Student: The target is a Fic family protein from Weissella paramesenteroides: MRYIKKAQQTSYEDKFNFTQEENTRFARANLTKLVYTAAHCEDIQTTLTQTQTIMDGISVGGVAVTDIITIVNEQYEQAFLQKVLADSTKTTTDKALTMLYHNMRQQIFVDGNKRTALLIANQLMIAGGAGLINVPLDKWDQWQQLIVDYYQTNDILKVKQWTYDHGIQGVAVRRVH

The starting minibinder is: SRLVRKTLRILRKLGYTGSVSKVTELVRFAALFLPGVDVDDDSDSELDEDEEEIAQTVVKVLR

Folding the sequences together gives this model.
């Protein structure tokens, strides 16, 4: 076992301490950036050609295997989501990052997977006051590579840690009377 | 919804050829950050300031 003592720990402490209302106002103040990511993150090429070929072959054949996969994924996703959300040992940020990448990968046969996964993750972030997940545009090439690596290896740790380090946005809130 | 219809009308005047569903999804996404916006409002009312902000943001991003 290769042991890495430092940057690979799984604490993922919340970097920001908003109320839900403050987090919502911060999101609104950054609305253009959030909507830009939602509109364009699907342009990041992360799905292999083999996945597209499978979907094309199935849809030509009649009964959409997509429907079967969606049903199975919904049952599997409900159990996973409940386990993640119920884990009181995880911070809001840890839960949100886990949900982001798990949901992103589990919907590889449906367009809009990244946009939907970001939406769900940011709903968690706002509810917990932990800031926002939004990867800056100048880091999208590295983000693409890390997502591809995650899809190929099923190892969430690198992309999750990287997103914690580079993709959590917020401001410090000072509570003064 | 009227917010989606009005946003799409502006986009089509600007040459947008993308899907209605993408516009709908982005409008709904943006509305989550503006409490009080009713994305399902199907009236003929004029857009309020928050709805205009959403419409202009989606237009700016997709243009």
């Amino acid at each position: 076992m290769r042991y890495i003592k430092k940057a690979q720990q799984t604490s993922y402490e919340d970097k920001f301490n908003f109320t839900q209302e403050e987090n919502t106002r911060f999101a609104r103040a950054n609305l253009t950036k959030l909507v830009y990511t939602a509109a364009h993150c699907e342009d990041i090429q992360t799905t292999l050609t083999q996945t597209q070929t499978i979907m094309d072959g199935i849809s030509v054949g009649g009964v959409a295997v997509t429907d079967i996969i969606t049903i199975v994924n919904e049952q599997y996703e409900q159990a996973f989501l409940q386990k993640v959300l119920a884990d009181s040992t995880k911070t809001t940020t840890d839960k949100a990052l886990t949900m982001l990448y798990h949901n992103m990968r589990q919907q590889i046969f449906v367009d809009g997977n990244k946009r939907t996964a970001l939406l769900i993750a940011n709903q968690l972030m706002i509810a917990g006051g932990a800031g926002l997940i939004n990867v800056p545009l100048d880091k999208w090439d590295q983000w693409q590579q890390l997502i591809v690596d995650y899809y190929q290896t099923n190892d969430i740790l690198k992309v999750k840690q990287w997103t914690y380090d580079h993709g959590i946005q917020g401001v410090a809130v000072r509570r003064v009377h | 919804s009227r917010l989606v219809r009005k946003t799409l009308r502006i986009l089509r005047k600007l040459g947008y050829t993308g899907s209605v569903s993408k516009v709908t999804e982005l409008v709904r996404f943006a509305a989550l950050f503006l409490p009080g916006v009713d994305v399902d409002d199907d009236s003929d009312s004029e857009l309020d300031e928050d709805e205009e902000e959403i419409a202009q943001t989606v237009v700016k991003v997709l243009r």

Every effect on binding here, like every structure, is a model's prediction rather than a laboratory measurement.

I'm tempted to drop the binder mutant F29N/D50A. Would I miss a better binder?

Tutor: No, predicted binding declines sharply. F29, in the binder's second helix, covers target L34, V35, A38 and L119, whereas the smaller, polar asparagine reaches only L119. D50A removes a salt bridge from the third helix to target R28. Either loss could be responsible.

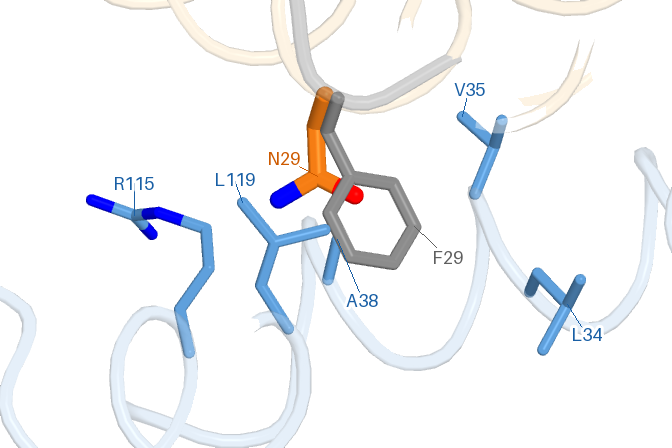
F29N beside target L34, V35, A38 and L119, with the old side chain gray, the new one orange and target residues blue. The close-ups each come from a single predicted structure, whose polar contacts are dashed; the discussion ignores those that don't recur across predictions.

Student: Would you expect F29R/F33I to destabilise the complex?

Tutor: Yes, severely, and the model cannot place the binder reliably. Binder F33, also in the second helix, rests against target A27, L31, L34 and I126. Exchanging both rings for a charge and a smaller side chain probably leaves this hydrophobic surface poorly covered.

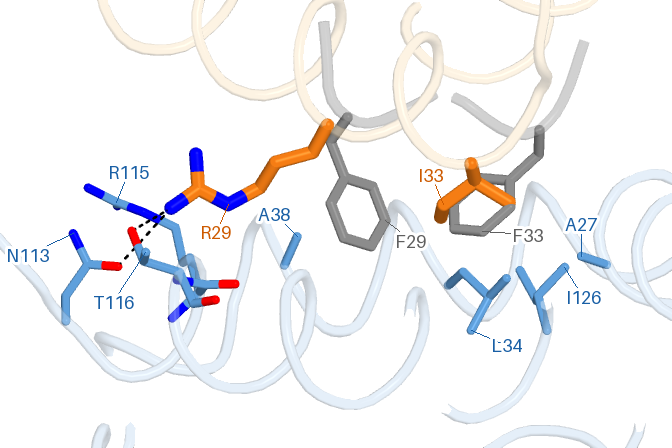
F29R/F33I near target A27, L34, A38, R115 and I126.

Student: Up, down or flat: how does E25L/E53L affect binding?

Tutor: Far down, in the prediction. Binder E25, in the second helix, loses its salt bridge to target R115, and leucine finds no lasting contact. In the third helix, L53 still touches target R28 and L31, and binder E49 takes up a salt bridge to R28. That makes E25L the likelier culprit.

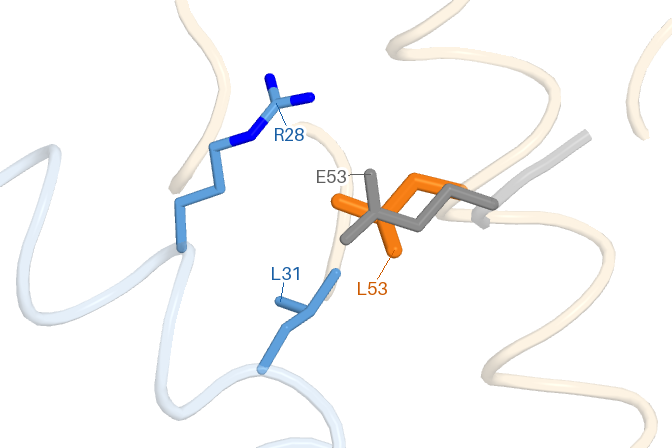
E53L beside target R28 and L31.

Student: Would skipping E25Y/F33D cost me a better binder?

Tutor: No, expected binding is far weaker, with no dependable pose. Tyrosine lacks the charge that pairs with target R115, while aspartate would bring a charge into the hydrophobic site F33 occupied.

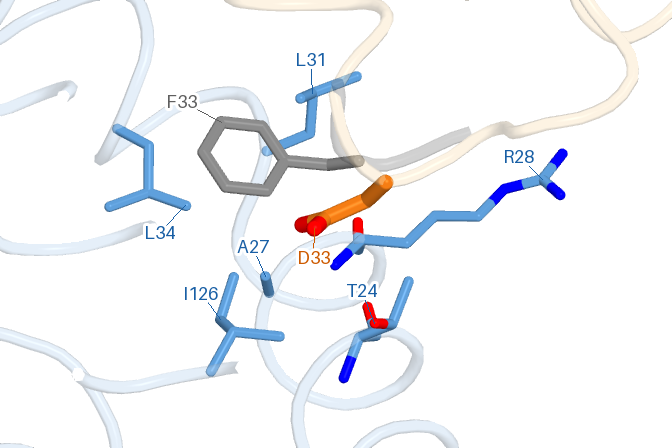
F33D laid onto the earlier design's pose, near target A27, L31, L34 and I126.

Student: Does E25K/F33W destabilise the complex?

Tutor: Yes, the model says greatly. Tryptophan keeps F33's contacts and adds target V60 and L119, but K25 holds no steady contact, and binder P35 leaves target T24. Replacing the partner of target R115 with a like charge may outweigh anything the larger ring offers.

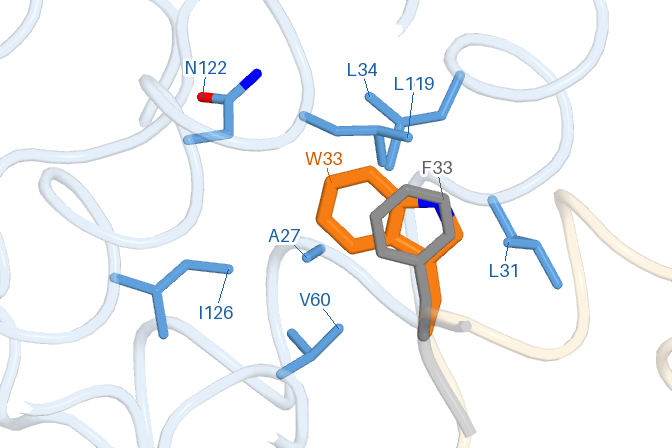
F33W among target L31, L34, V60, L119 and I126, with the old binder laid onto the new pose.

Student: Up, down or flat for L26R/L34W?

Tutor: Predicted far down, and the binder's position becomes uncertain. Binder L26, in the second helix, lies against target A38 and A39, a nonpolar spot ill suited to arginine. Binder L34, in the following loop, touches target R28 and L31, where tryptophan might be too bulky.

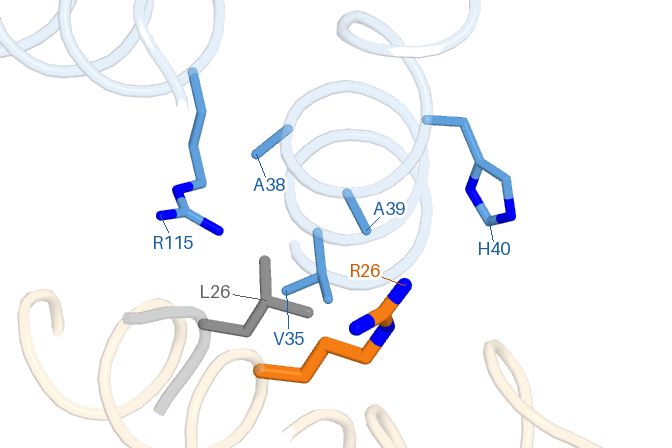
L26R near target V35, A38, A39 and R115.

Student: Would I miss anything by dropping L32Q/L34F?

Tutor: Yes, keep it; it is predicted to bind better. In the second helix, Q32 touches target L119 as leucine did, and F34 retains target R28 and L31, while binder P35 loses target T24. These contacts don't explain the gain. Both mutations carry forward in the best design so far.

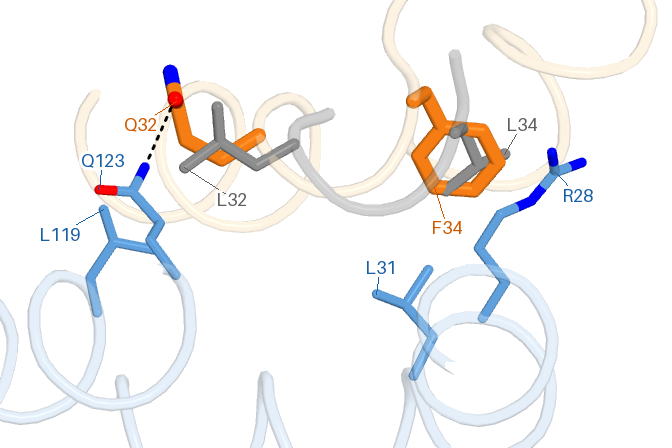
L32Q/L34F beside target R28, L31, L119 and Q123.

Student: On that design, would E25D/E53L destabilise the complex?

Tutor: Yes, modelled stability falls steeply, leaving no trustworthy pose. The glutamates formed salt bridges with target R115 and R28, respectively. Leucine cannot form one, and aspartate, though still negative, may be too short to reach R115.

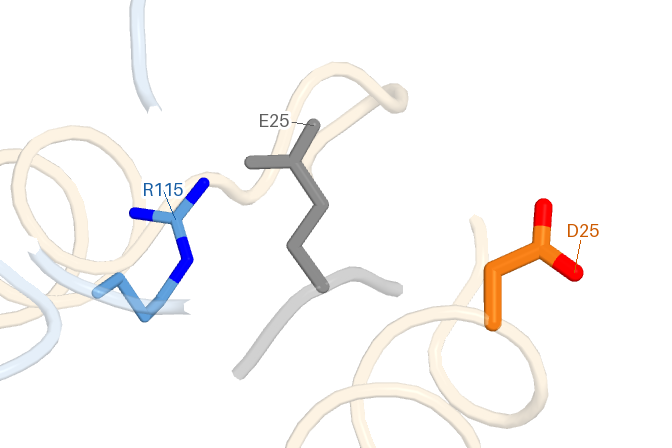
E25D laid onto the earlier design's pose, near target R115.

Student: Which way does E25D/F34I move binding?

Tutor: Far down, the model predicts, again without a settled pose. Isoleucine replaces the ring against target R28 and L31 but stays hydrophobic. Suspicion falls on E25D, shared with the previous mutant.

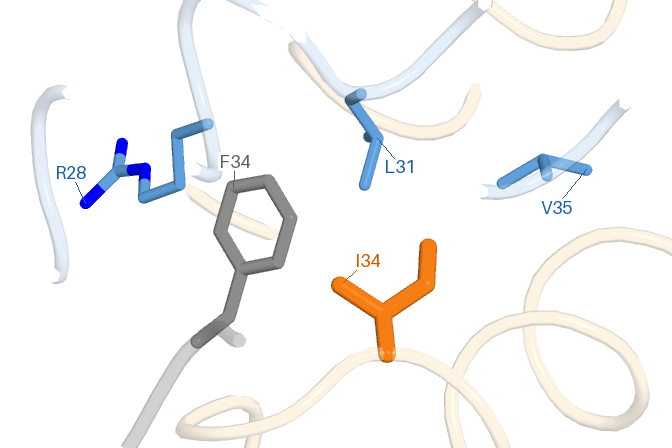
F34I laid onto the earlier design's pose, near target R28, L31 and V35.

Student: Can I leave K22E/L26K off the panel?

Tutor: Yes, predicted binding declines heavily and the placement is unreliable. Binder K22, in the second helix, donates a hydrogen bond to the backbone of target A39, which glutamate normally cannot do. L26K would also put a charge against target A38 and A39.

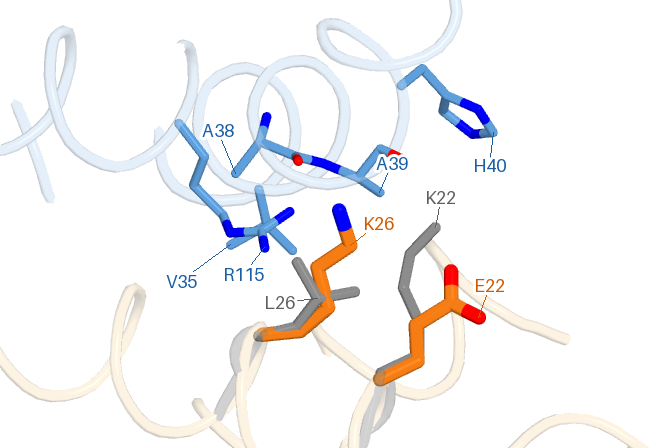
K22E/L26K laid onto the earlier design's pose, near target A38, A39 and R115.

Student: Would you expect A30P/T57I to weaken the complex?

Tutor: Yes, greatly, and no convincing pose emerges. Binder A30 only grazes target L31 and V35, but proline there could distort the second helix. T57, in the third helix, fits against target L31, T32 and V35, where isoleucine might be crowded.

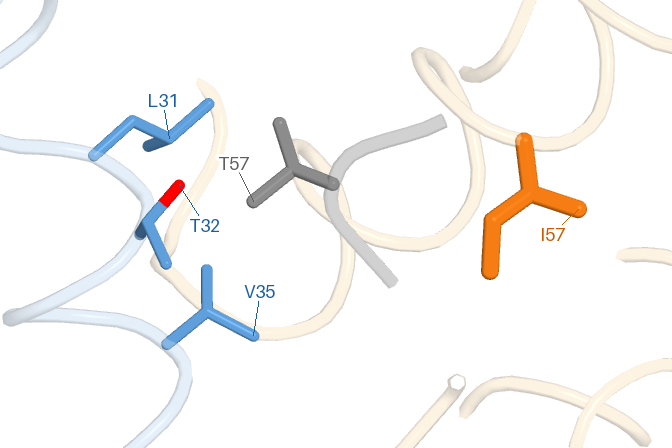
T57I laid onto the earlier design's pose, near target L31, T32 and V35.

Student: Up, down or flat for F29K/Q32N?

Tutor: Far down, by prediction, with the pose in doubt. Lysine replaces the ring spanning target L34, V35, A38, R115 and L119, and asparagine shortens the side chain touching L119. Every polar replacement for F29 has accompanied a large decline, though always alongside another mutation.

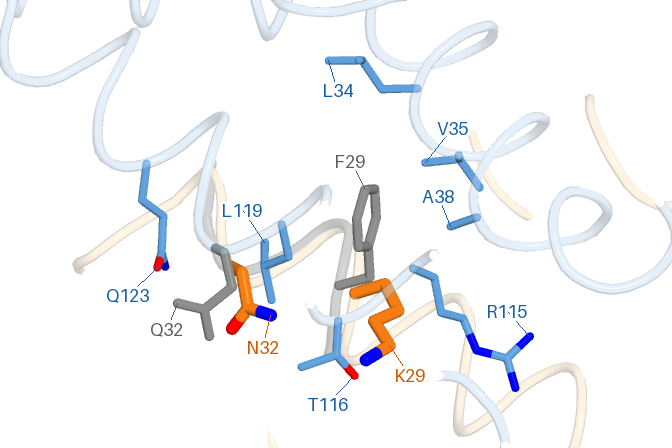
F29K/Q32N near target L34, V35, A38, L119 and Q123.

Student: I'm tempted to drop F34I/E53L. Would I miss a better binder?

Tutor: Yes, predicted binding improves. I34 keeps target R28 and L31, and L53 trades its salt bridge for nonpolar contact with those same residues. Binder A30, F33 and P35 gain contact with target L31, N122 and T24, respectively, suggesting a snugger fit.

Both mutations carry forward in the best design so far. Each fared badly alongside E25D, which further implicates that shorter acid.

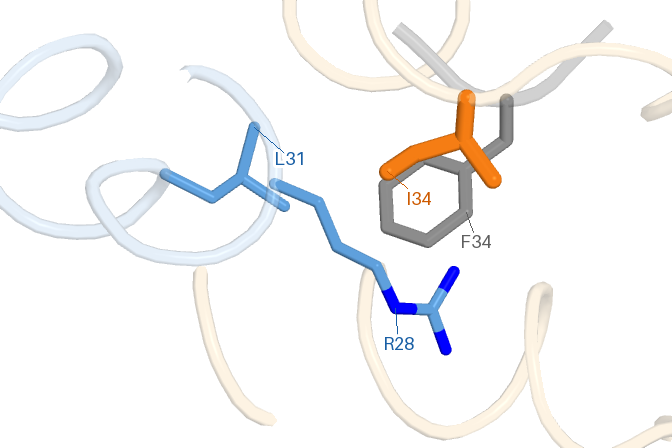
F34I beside target R28 and L31.

Student: Does adding A30M/L53I destabilise the complex?

Tutor: Yes, substantially, in the model. M30 reaches target V35 as well as L31, but I53 loses L31 and only brushes target R28. Isoleucine's branching may suit this spot poorly, or methionine may wedge the surfaces apart.

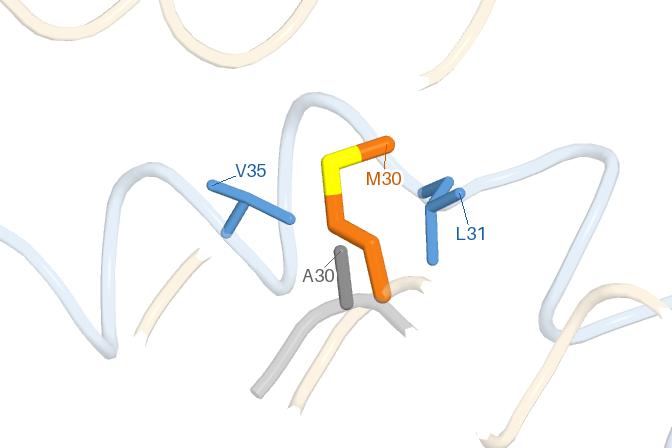
A30M beside target L31 and V35.

Student: What about I34P/L53K: up, down or flat?

Tutor: Far down, as computed. Both original side chains touched target R28 and L31. Proline scarcely reaches R28, and lysine, possibly repelled by that arginine, makes no stable contact. Binder F33 also loses target N122, and P35 loses target T24.

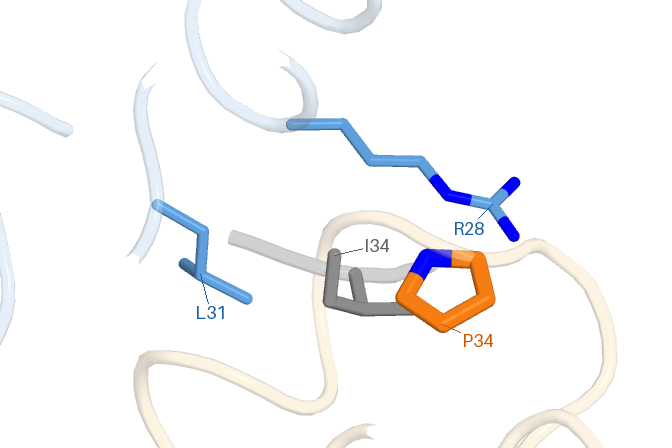
I34P near target R28 and L31.

Student: Would dropping Q32S/P35S mean missing a better binder?

Tutor: No, predicted binding is about the same, so neither mutation carries forward. S32 preserves the contact with target L119 and the hydrogen bond to target Q123, which uses the binder's backbone and so needs no particular side chain. In the loop, S35 lets go of target T24, suggesting that contact is dispensable.

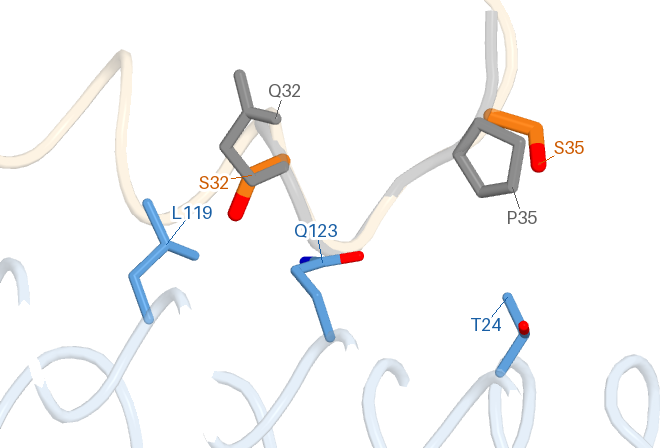
Q32S/P35S near target T24, L119 and Q123.

Student: Would you expect F33V/V61L to destabilise the complex?

Tutor: Yes, a large loss is predicted. V33 keeps target L34, L119 and I126 but gives up A27, L31 and N122. L61, in the third helix, adds target T32 to valine's contacts with V35 and Y36. The binder seems to shift: F29 gains target A39 and T116, and Q32 hydrogen-bonds to T116, while K22 loses A39 and E25 sits less closely against target R115. Either mutation could drive that.

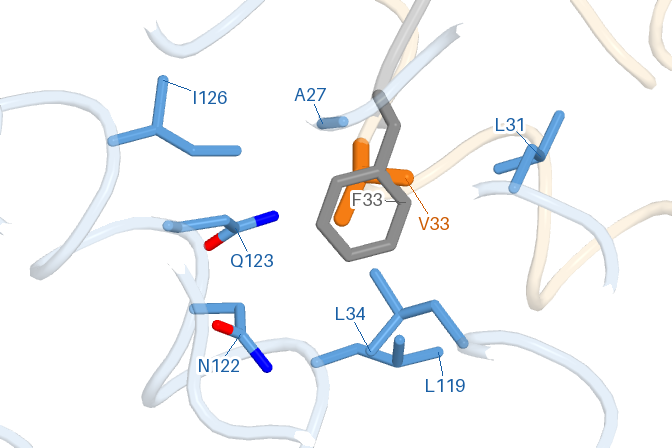
F33V among target A27, L31, L34, L119, N122 and I126.

Student: Which design comes out best overall?

Tutor: The one carrying L32Q/L34I/E53L relative to the start. It is predicted to bind far better than the starting design, with a confidently modelled interface. Its sequence is: SRLVRKTLRILRKLGYTGSVSKVTELVRFAAQFIPGVDVDDDSDSELDEDEELIAQTVVKVLR

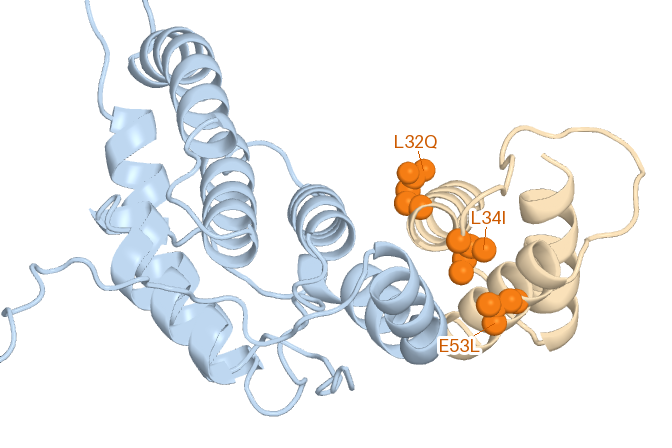
The whole final complex, with the target pale blue, the binder pale orange and side chains differing from the start as orange spheres.

Student: So what does this target want from a binder?

Tutor: The predictions favor hydrophobic coverage of its helical face around L31, L34, V35, A38 and L119, centred on binder F29 and F33 and flanked by L26. They favor I34 with L53 against target R28 and L31, and compact residues at binder positions 30, 57 and 61.

Among polar contacts, they favor keeping binder E25 for target R115, D50 for target R28, and K22 for the backbone of target A39. Binder positions 32 and 35 tolerate serine.

Since mutations came in pairs, individual roles remain inferences. Still, the predictions argue against shortening or neutralising E25, shrinking the central rings, putting charges on the hydrophobic face, introducing lysine opposite the target's arginines, or placing proline at binder position 30 or 34.